# A minibinder against a plant lipid transfer family protein

A helical phenylalanine stands out on the target surface, where both helices of the starting 70-residue minibinder meet it. The target is a bifunctional inhibitor/plant lipid transfer protein/seed storage helical domain-containing protein from Mesangiospermae, or possibly one domain of it. Every structure and binding verdict here is computed rather than measured.

Target sequence: MSKVDAGLNARQCKEERRLSVGACSSVLHGNPTPQCCYRIRVAHVECVCPVITPQLVAFIDVPRLIRIVQGCGRRVPRHFKCGSITTP

Starting binder: EEEEEEEEETEEEELEEELEDLEEELAFGFILFSLTFSNGDGDGEKKEKKFQKFLNKALNKIQYLKKKLQ

Predicted structure:
């Protein structure tokens, strides 16, 4: 049996990631645009977390990423594992 | 007993999928670096160097895969 607990299949995840890349490709003085923040707010972790590899984490400021996500209005649970990131 | 028939198509599909995954990883990495990079942080220069290595490696592999798929 196969049960989609996450709600999105692989093709849907790929399209969501494409939209997020497009919306967040423009920054305003190092800050996310409102459209980027919208994508951050609606993003499905089952679509994003698998692409967060150790290679990416090596150059990401994780504390700052968390502040940005929270600043866009999205709740970040403590001790949440998202790929190679674990929130404090 | 003779079913190696379509491995070439399977390999091409695997290469195309690898290319798509790599292009997506590159785009995601660029965005995450751009959003989180902060001038003046003590670690900023080290992270920028790691990002440049990631970027160069990914671009080289993308070009390689595109040549194999021509």
């Amino acid at each position: 049996m196969s049960k989609v607990d996450a709600g999105l299949n692989a093709r849907q995840c790929k399209e969501e990631r494409r939209l997020s890349v497009g919306a967040c490709s423009s920054v305003l003085h190092g800050n996310p645009t409102p459209q980027c923040c919208y994508r951050i707010r609606v993003a499905h972790v089952e679509c994003v977390c698998p692409v967060i590899t150790p290679q990416l984490v090596a150059f990401i400021d994780v504390p700052r990423l968390i502040r940005i996500v929270q600043g866009c209005g999205r709740r970040v649970p403590r001790h949440f594992k998202c790929g190679s990131i674990t929130t404090p | 007993e003779e079913e190696e028939e379509e491995e070439e198509e399977t390999e091409e599909e695997e290469l195309e999928e690898e290319l798509e995954d790599l292009e997506e990883e590159l785009a995601f990495g660029f965005i995450l670096f751009s959003l989180t990079f902060s001038n003046g942080d003590g670690d900023g220069e080290k992270k920028e160097k790691k990002f440049q290595k990631f970027l160069n490696k990914a671009l080289n592999k993308i070009q390689y895969l595109k040549k194999k798929l021509q």

That phenylalanine, target Phe59, initially contacts binder Phe33, Lys47, Phe51 and Phe54. The binder's first helix also lays nonpolar side chains against target Val21, Val48, Val51 and Leu65, and pairs acidic ones with target Lys14 and Arg17. Each round modifies the reference, meaning the best design so far, and is judged against it.

## The end of helix 1 and the face of helix 2

Round 1 introduces S34N, and according to the prediction the variant binds about as well as the reference. Binder Ser34 has no steady partner, whereas Asn34 reaches target Leu28. Elsewhere the binder gains contacts with target Ser25 and Ile68 and loses one with Val48. The rearrangement brings no clear benefit, and the starting design remains the reference.

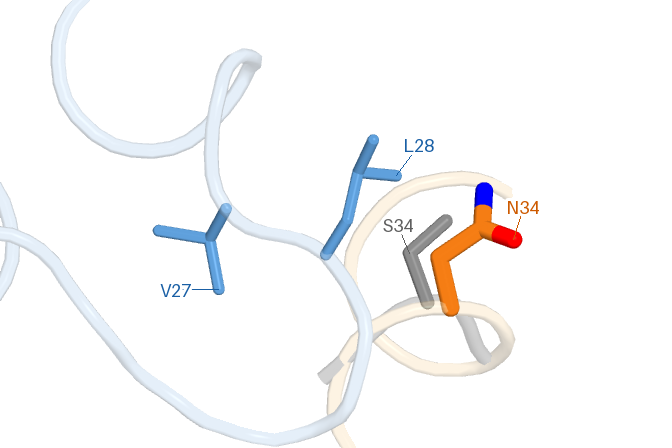
S34N is shown near target Val27 and Leu28, with the old side chain gray, the new one orange and target residues blue. These views use one predicted model apiece and draw its polar contacts as dashes; the text follows the consensus of the predictions, so the two can differ.

Round 2 combines T36I, K47R and K50R, and this form is expected to grip the target far less tightly. In the reference, binder Thr36 and Lys47 hydrogen-bond to the backbone of target Asp61 and Ile60, respectively, while binder Lys50 rests on target Ala58. The variant cannot be placed reliably and is dropped. Isoleucine lacks threonine's hydroxyl, a plausible cost, although T36I is not tested alone.

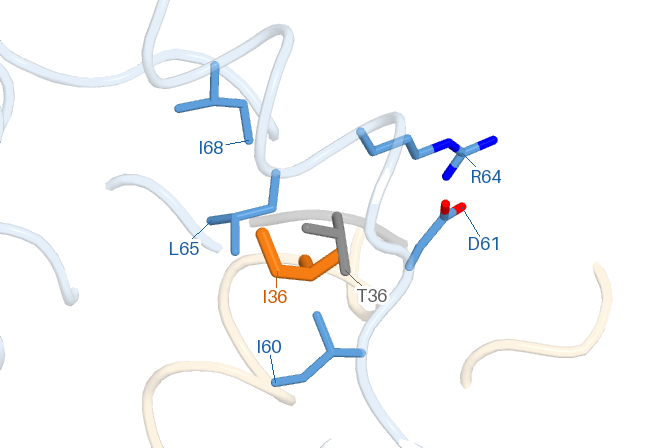
T36I is shown with target Ile60, Asp61, Arg64, Leu65 and Ile68.

Round 3 tests F54L, which, set against the reference, gives a much weaker predicted binder. Binder Phe54, on helix 2, lies against target Leu56 and Phe59, and with leucine no dependable binding mode emerges. Both side chains are nonpolar, so the size or flat face of the ring probably matters. Phe54 stays.

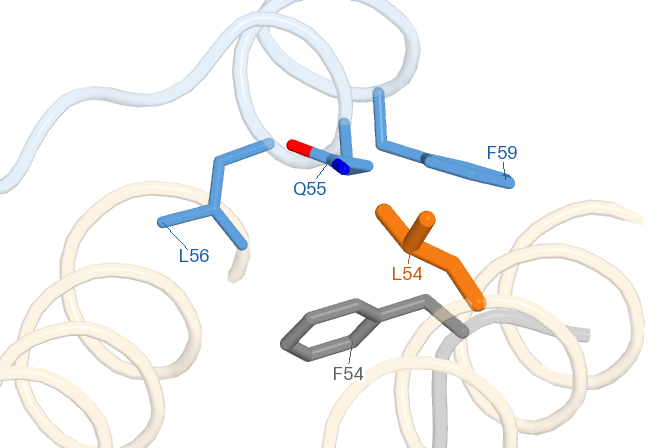
F54L is shown with target Gln55, Leu56 and Phe59.

In round 4, K47R alone is predicted to strengthen binding. Like the lysine, binder Arg47 lies along target Phe59, Ile60 and Asp61, but here it trades the backbone hydrogen bond to Ile60 for a salt bridge with Asp61. Its longer reach and broad charged tip appear to suit this acidic loop. The variant becomes the reference, which also suggests that K47R by itself does not explain round 2.

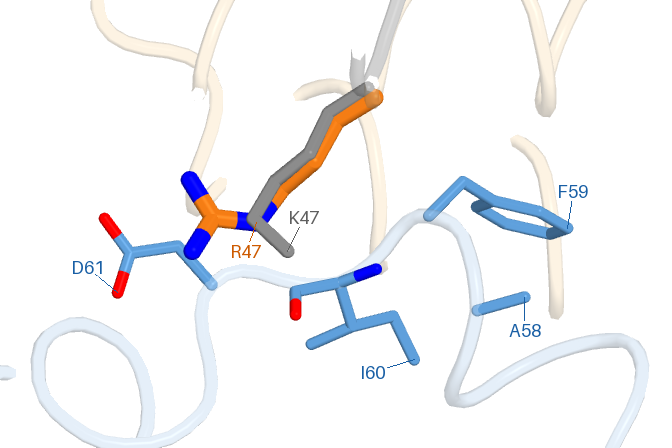
K47R is shown with target Ala58, Phe59, Ile60 and Asp61.

## The nonpolar middle and its flanks

Round 5 makes the change L35M, and the computed verdict is roughly neutral for binding. Binder Leu35, late in helix 1, touches target Val27 and Pro32. Met35 keeps Val27 and exchanges Pro32 for target Ile68, while binder Phe28 loses target Val48. The surface seems to accept either nonpolar side chain, and the reference keeps leucine.

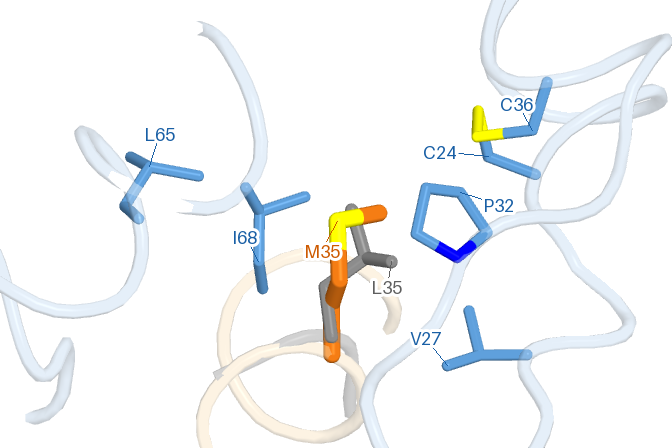
L35M is shown among target Cys24, Val27, Pro32, Cys36, Leu65 and Ile68.

In round 6, the binder carrying L32G, R47L and K50R falls far short of the reference in predicted binding. Its position on the target is uncertain, so any explanation rests on the old contacts. Glycine removes the binder side chain that meets target Ile60 and Leu65 and may loosen helix 1, while binder Leu47 cannot form a salt bridge with target Asp61. Their shares cannot be separated from that of K50R, and none is kept.

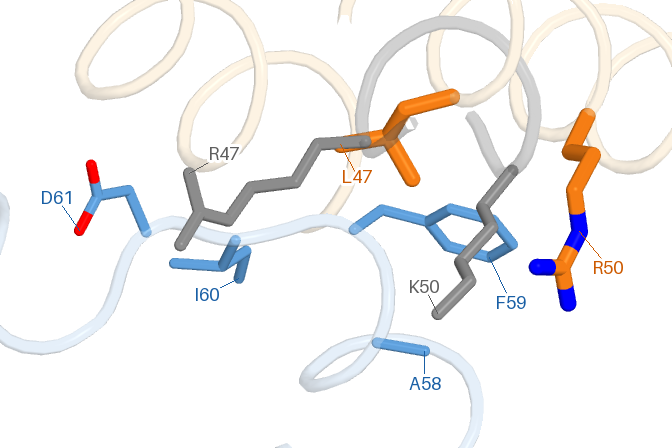
R47L and K50R are shown with target Ala58 through Asp61.

Round 7 brings together E24A, L32F and F54L, and the prediction has this variant binding far worse, without a trustworthy placement. Alanine removes the charge that pairs binder Glu24 with target Lys14 and Arg17, and phenylalanine at binder position 32 may crowd target Ile60 and Leu65. Because F54L is already damaging alone, this discarded variant says little about the other two changes.

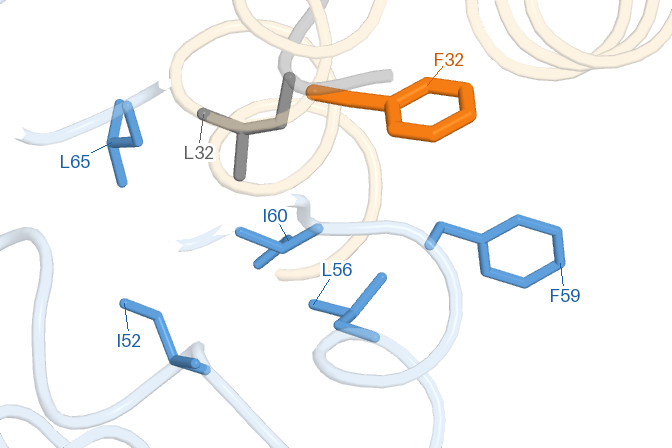
L32F is shown with target Ile52, Leu56, Phe59, Ile60 and Leu65.

Round 8 combines E24D, L35M and K50H, giving a form modelled to hold the target more tightly. Binder Asp24 keeps the salt bridge to target Arg17 but gives up Lys14. Binder Met35 sits on target Cys24 in place of Val27 and Pro32, and binder His50 touches target Phe59 as well as Ala58. Some packing against target Val21 and Ile60 is lost. An added ring beside Phe59 could explain the gain, but only L35M has been tried alone, with a neutral result, so no single change earns the credit. All three enter the reference.

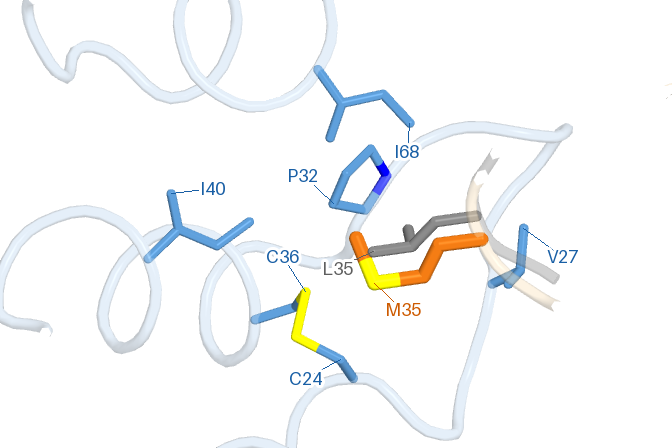
L35M is shown with target Cys24, Val27, Pro32, Cys36, Ile40 and Ile68.

Round 9 applies D21S, D24Y and M35I, yielding a much weaker binder than the reference by computation. The first two changes remove the binder carboxylates that pair with target Lys14 and Arg17, and the third puts a branched side chain where methionine meets target Cys24. Lost charge pairing or poorer fit could be responsible, but there is no reliable complex to inspect. The reference stands.

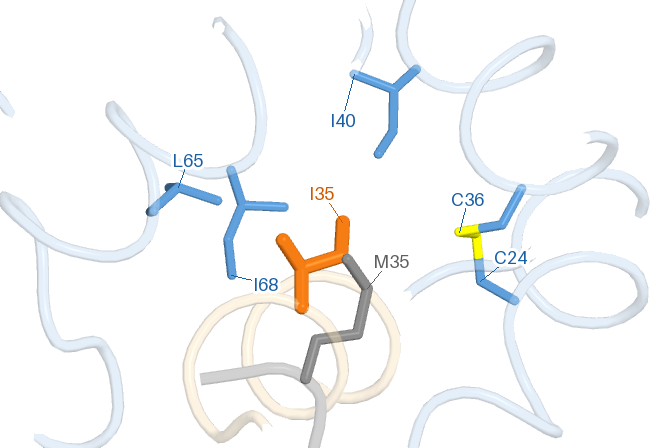
M35I is shown with target Cys24, Cys36, Ile40, Leu65 and Ile68.

## The binder loop and the surface around target Phe59

In round 10, F33V, F37S and R47V together are predicted to weaken binding greatly. Binder Val33 still meets target Phe59, and loop position 37 stays marginal near target Arg64. Binder Val47, however, only grazes Phe59, without arginine's salt bridge to target Asp61 or the hydrogen bond it now makes to the Ile60 backbone. Helix 2 also loses target Ala58 and Leu56. New helix 1 contacts with target Ser20, Val21 and Val51 apparently fail to compensate, and the changes are dropped.

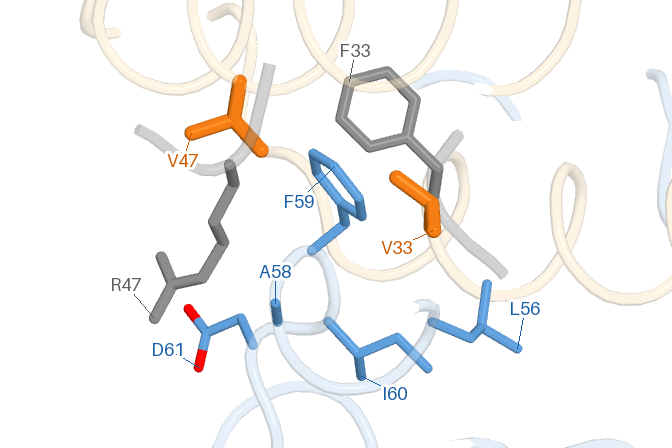
R47V and F33V are shown with target Leu56 and Ala58 through Asp61.

Round 11 introduces E25W, F37E and R47Y, with a computed verdict of strongly destabilizing for binding. Binder Glu25 and Phe37 only brush target Leu56 and Arg64, respectively, whereas binder Arg47 is closely engaged with the target loop. Losing its charge is therefore a likely contributor, though the changes are combined and the new geometry is uncertain. None is carried forward.

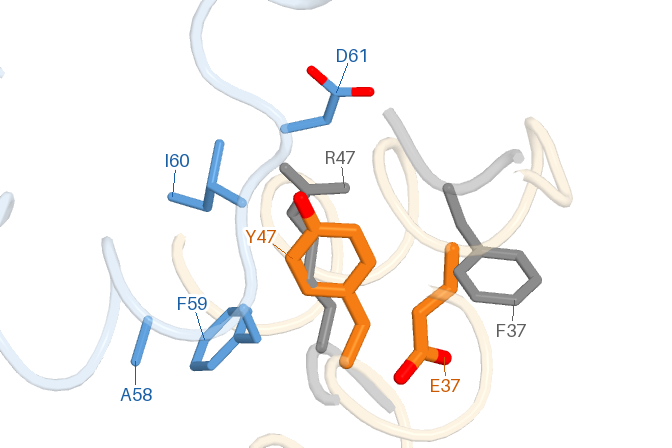
R47Y and F37E are shown with target Ala58 through Asp61, with the variant laid onto the earlier design's pose.

In round 12, the binder bearing E25M, F37S and F54M underperforms the reference by a wide margin in modelled binding. Binder Met25 gains target Val51, binder Ser37 remains peripheral, and packing on target Val21 and Ile60 returns. Binder Met54 keeps target Phe59 but loses Leu56. This fits a need for the ring at position 54 without isolating it, and the variant is set aside.

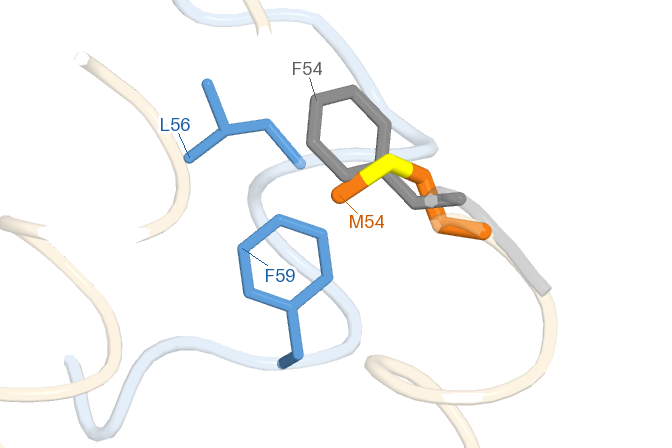
F54M is shown with target Leu56 and Phe59.

Round 13 applies F54L alone to the current reference, and the variant is predicted to bind far worse. As in round 3, no convincing complex forms once the ring spanning target Leu56 and Phe59 is gone. The intervening improvements evidently do not make binder Phe54 dispensable, and it is retained.

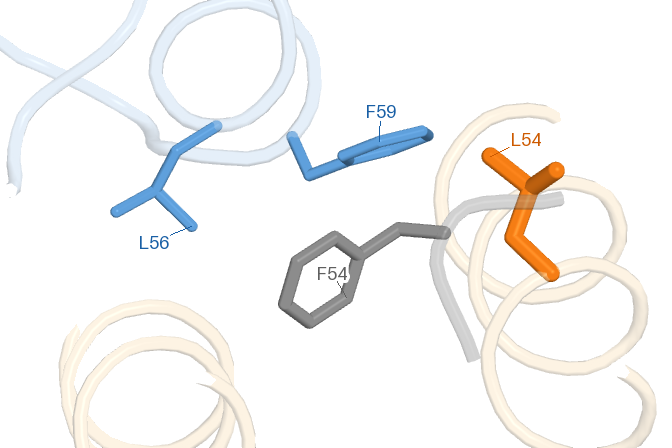
F54L is shown beside target Leu56 and Phe59.

Round 14 tests F37Q, a form expected to grip about as tightly as the reference. Either side chain at this binder loop position only skims target Arg64, which may explain the tolerance. Farther away, binder Glu20 and Asp24 shift toward target Arg18, losing their salt bridges to target Lys14 and Arg17, and binder Phe28 loses target Val48. The local contacts do not explain these shifts. Phe37 stays.

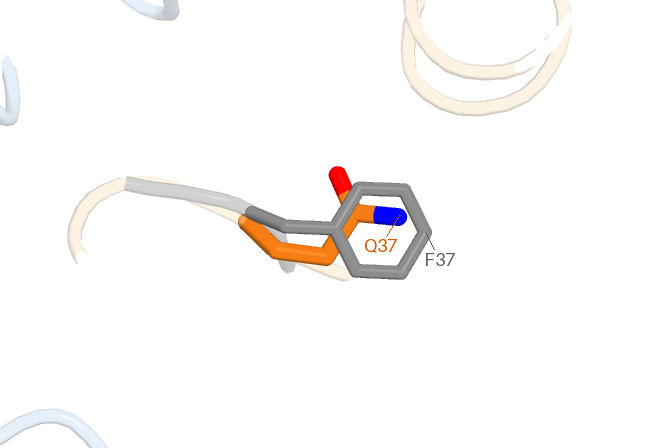
F37Q is shown with no target residue close enough to be drawn.

Round 15 makes the single change R47I, which gives a far weaker predicted binder than the reference and no secure placement. Isoleucine offers nonpolar surface to target Phe59, but its side chain can neither pair with target Asp61 nor donate a hydrogen bond to the Ile60 backbone. Together with the leucine, valine and tyrosine variants, this suggests that binder position 47 needs length and positive charge. Arg47 is kept.

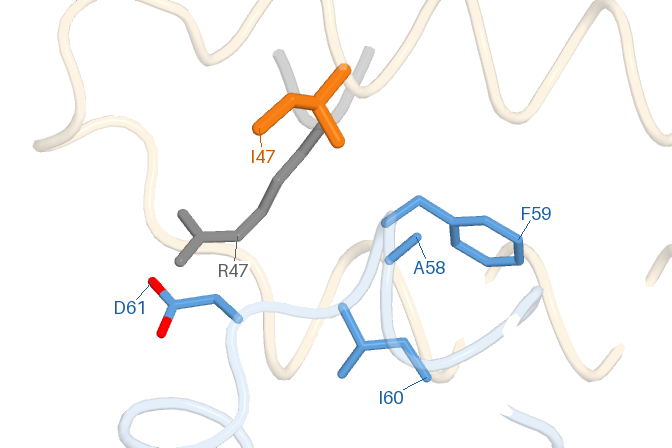
R47I is shown with target Ala58 through Asp61, with the variant superimposed on the earlier design's pose.

## The acidic stretch of helix 1

In round 16, E17K is predicted to leave binding essentially unchanged. Binder Glu17 hardly reaches target Lys14, and the replacement lysine has no steady partner. Binder Asp24 loses its salt bridge to target Arg17, while binder Phe28 and Ile31 regain target Val21. The position seems peripheral enough to tolerate charge reversal, and the change is not adopted.

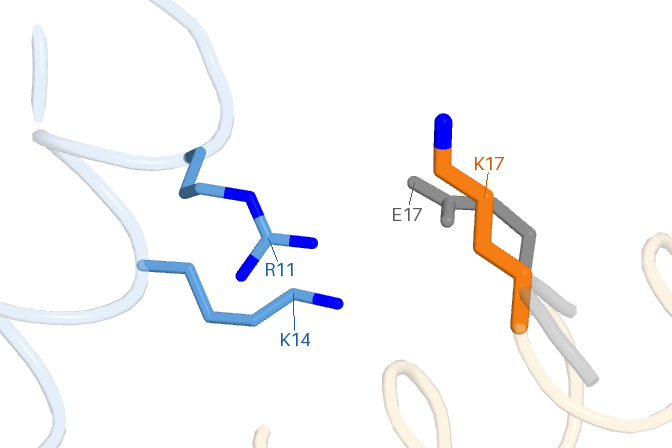
E17K is shown with target Arg11 and Lys14.

## The interface as a whole

The best design is that of round 8, carrying E24D, L35M, K47R and K50H. It is predicted to bind far better than the start, with a confidently modelled interface.

Final binder: EEEEEEEEETEEEELEEELEDLEDELAFGFILFSMTFSNGDGDGEKREKHFQKFLNKALNKIQYLKKKLQ

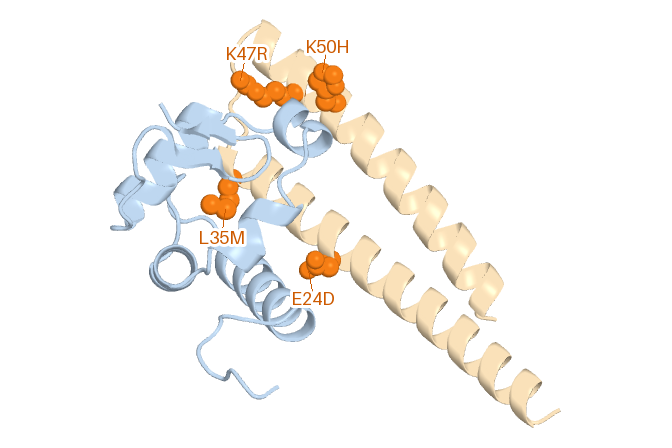
The final complex is shown with the target pale blue, the binder pale orange and side chains that differ from the start as orange spheres.

The predictions favor a binder that surrounds target Phe59 with rings and engages the adjacent loop. The firmest evidence supports phenylalanine at binder position 54, spanning target Leu56 and Phe59, and arginine at position 47, pairing with target Asp61. Binder Phe33, His50 and Phe51 complete the cluster, and binder Thr36 hydrogen-bonds to the target loop's backbone. Along helix 1, the models favor nonpolar residues at 28, 31, 32 and 35, and acids at 20, 21 and 24 facing target Lys14 and Arg17, though these preferences rest mostly on contacts and combined changes.

Binder positions 17, 34 and 37 tolerate the single changes tried. The predictions argue against aliphatic replacements at 54 and uncharged ones at 47 and, less certainly, against removing the Thr36 hydroxyl, the Leu32 side chain or both acids at 21 and 24.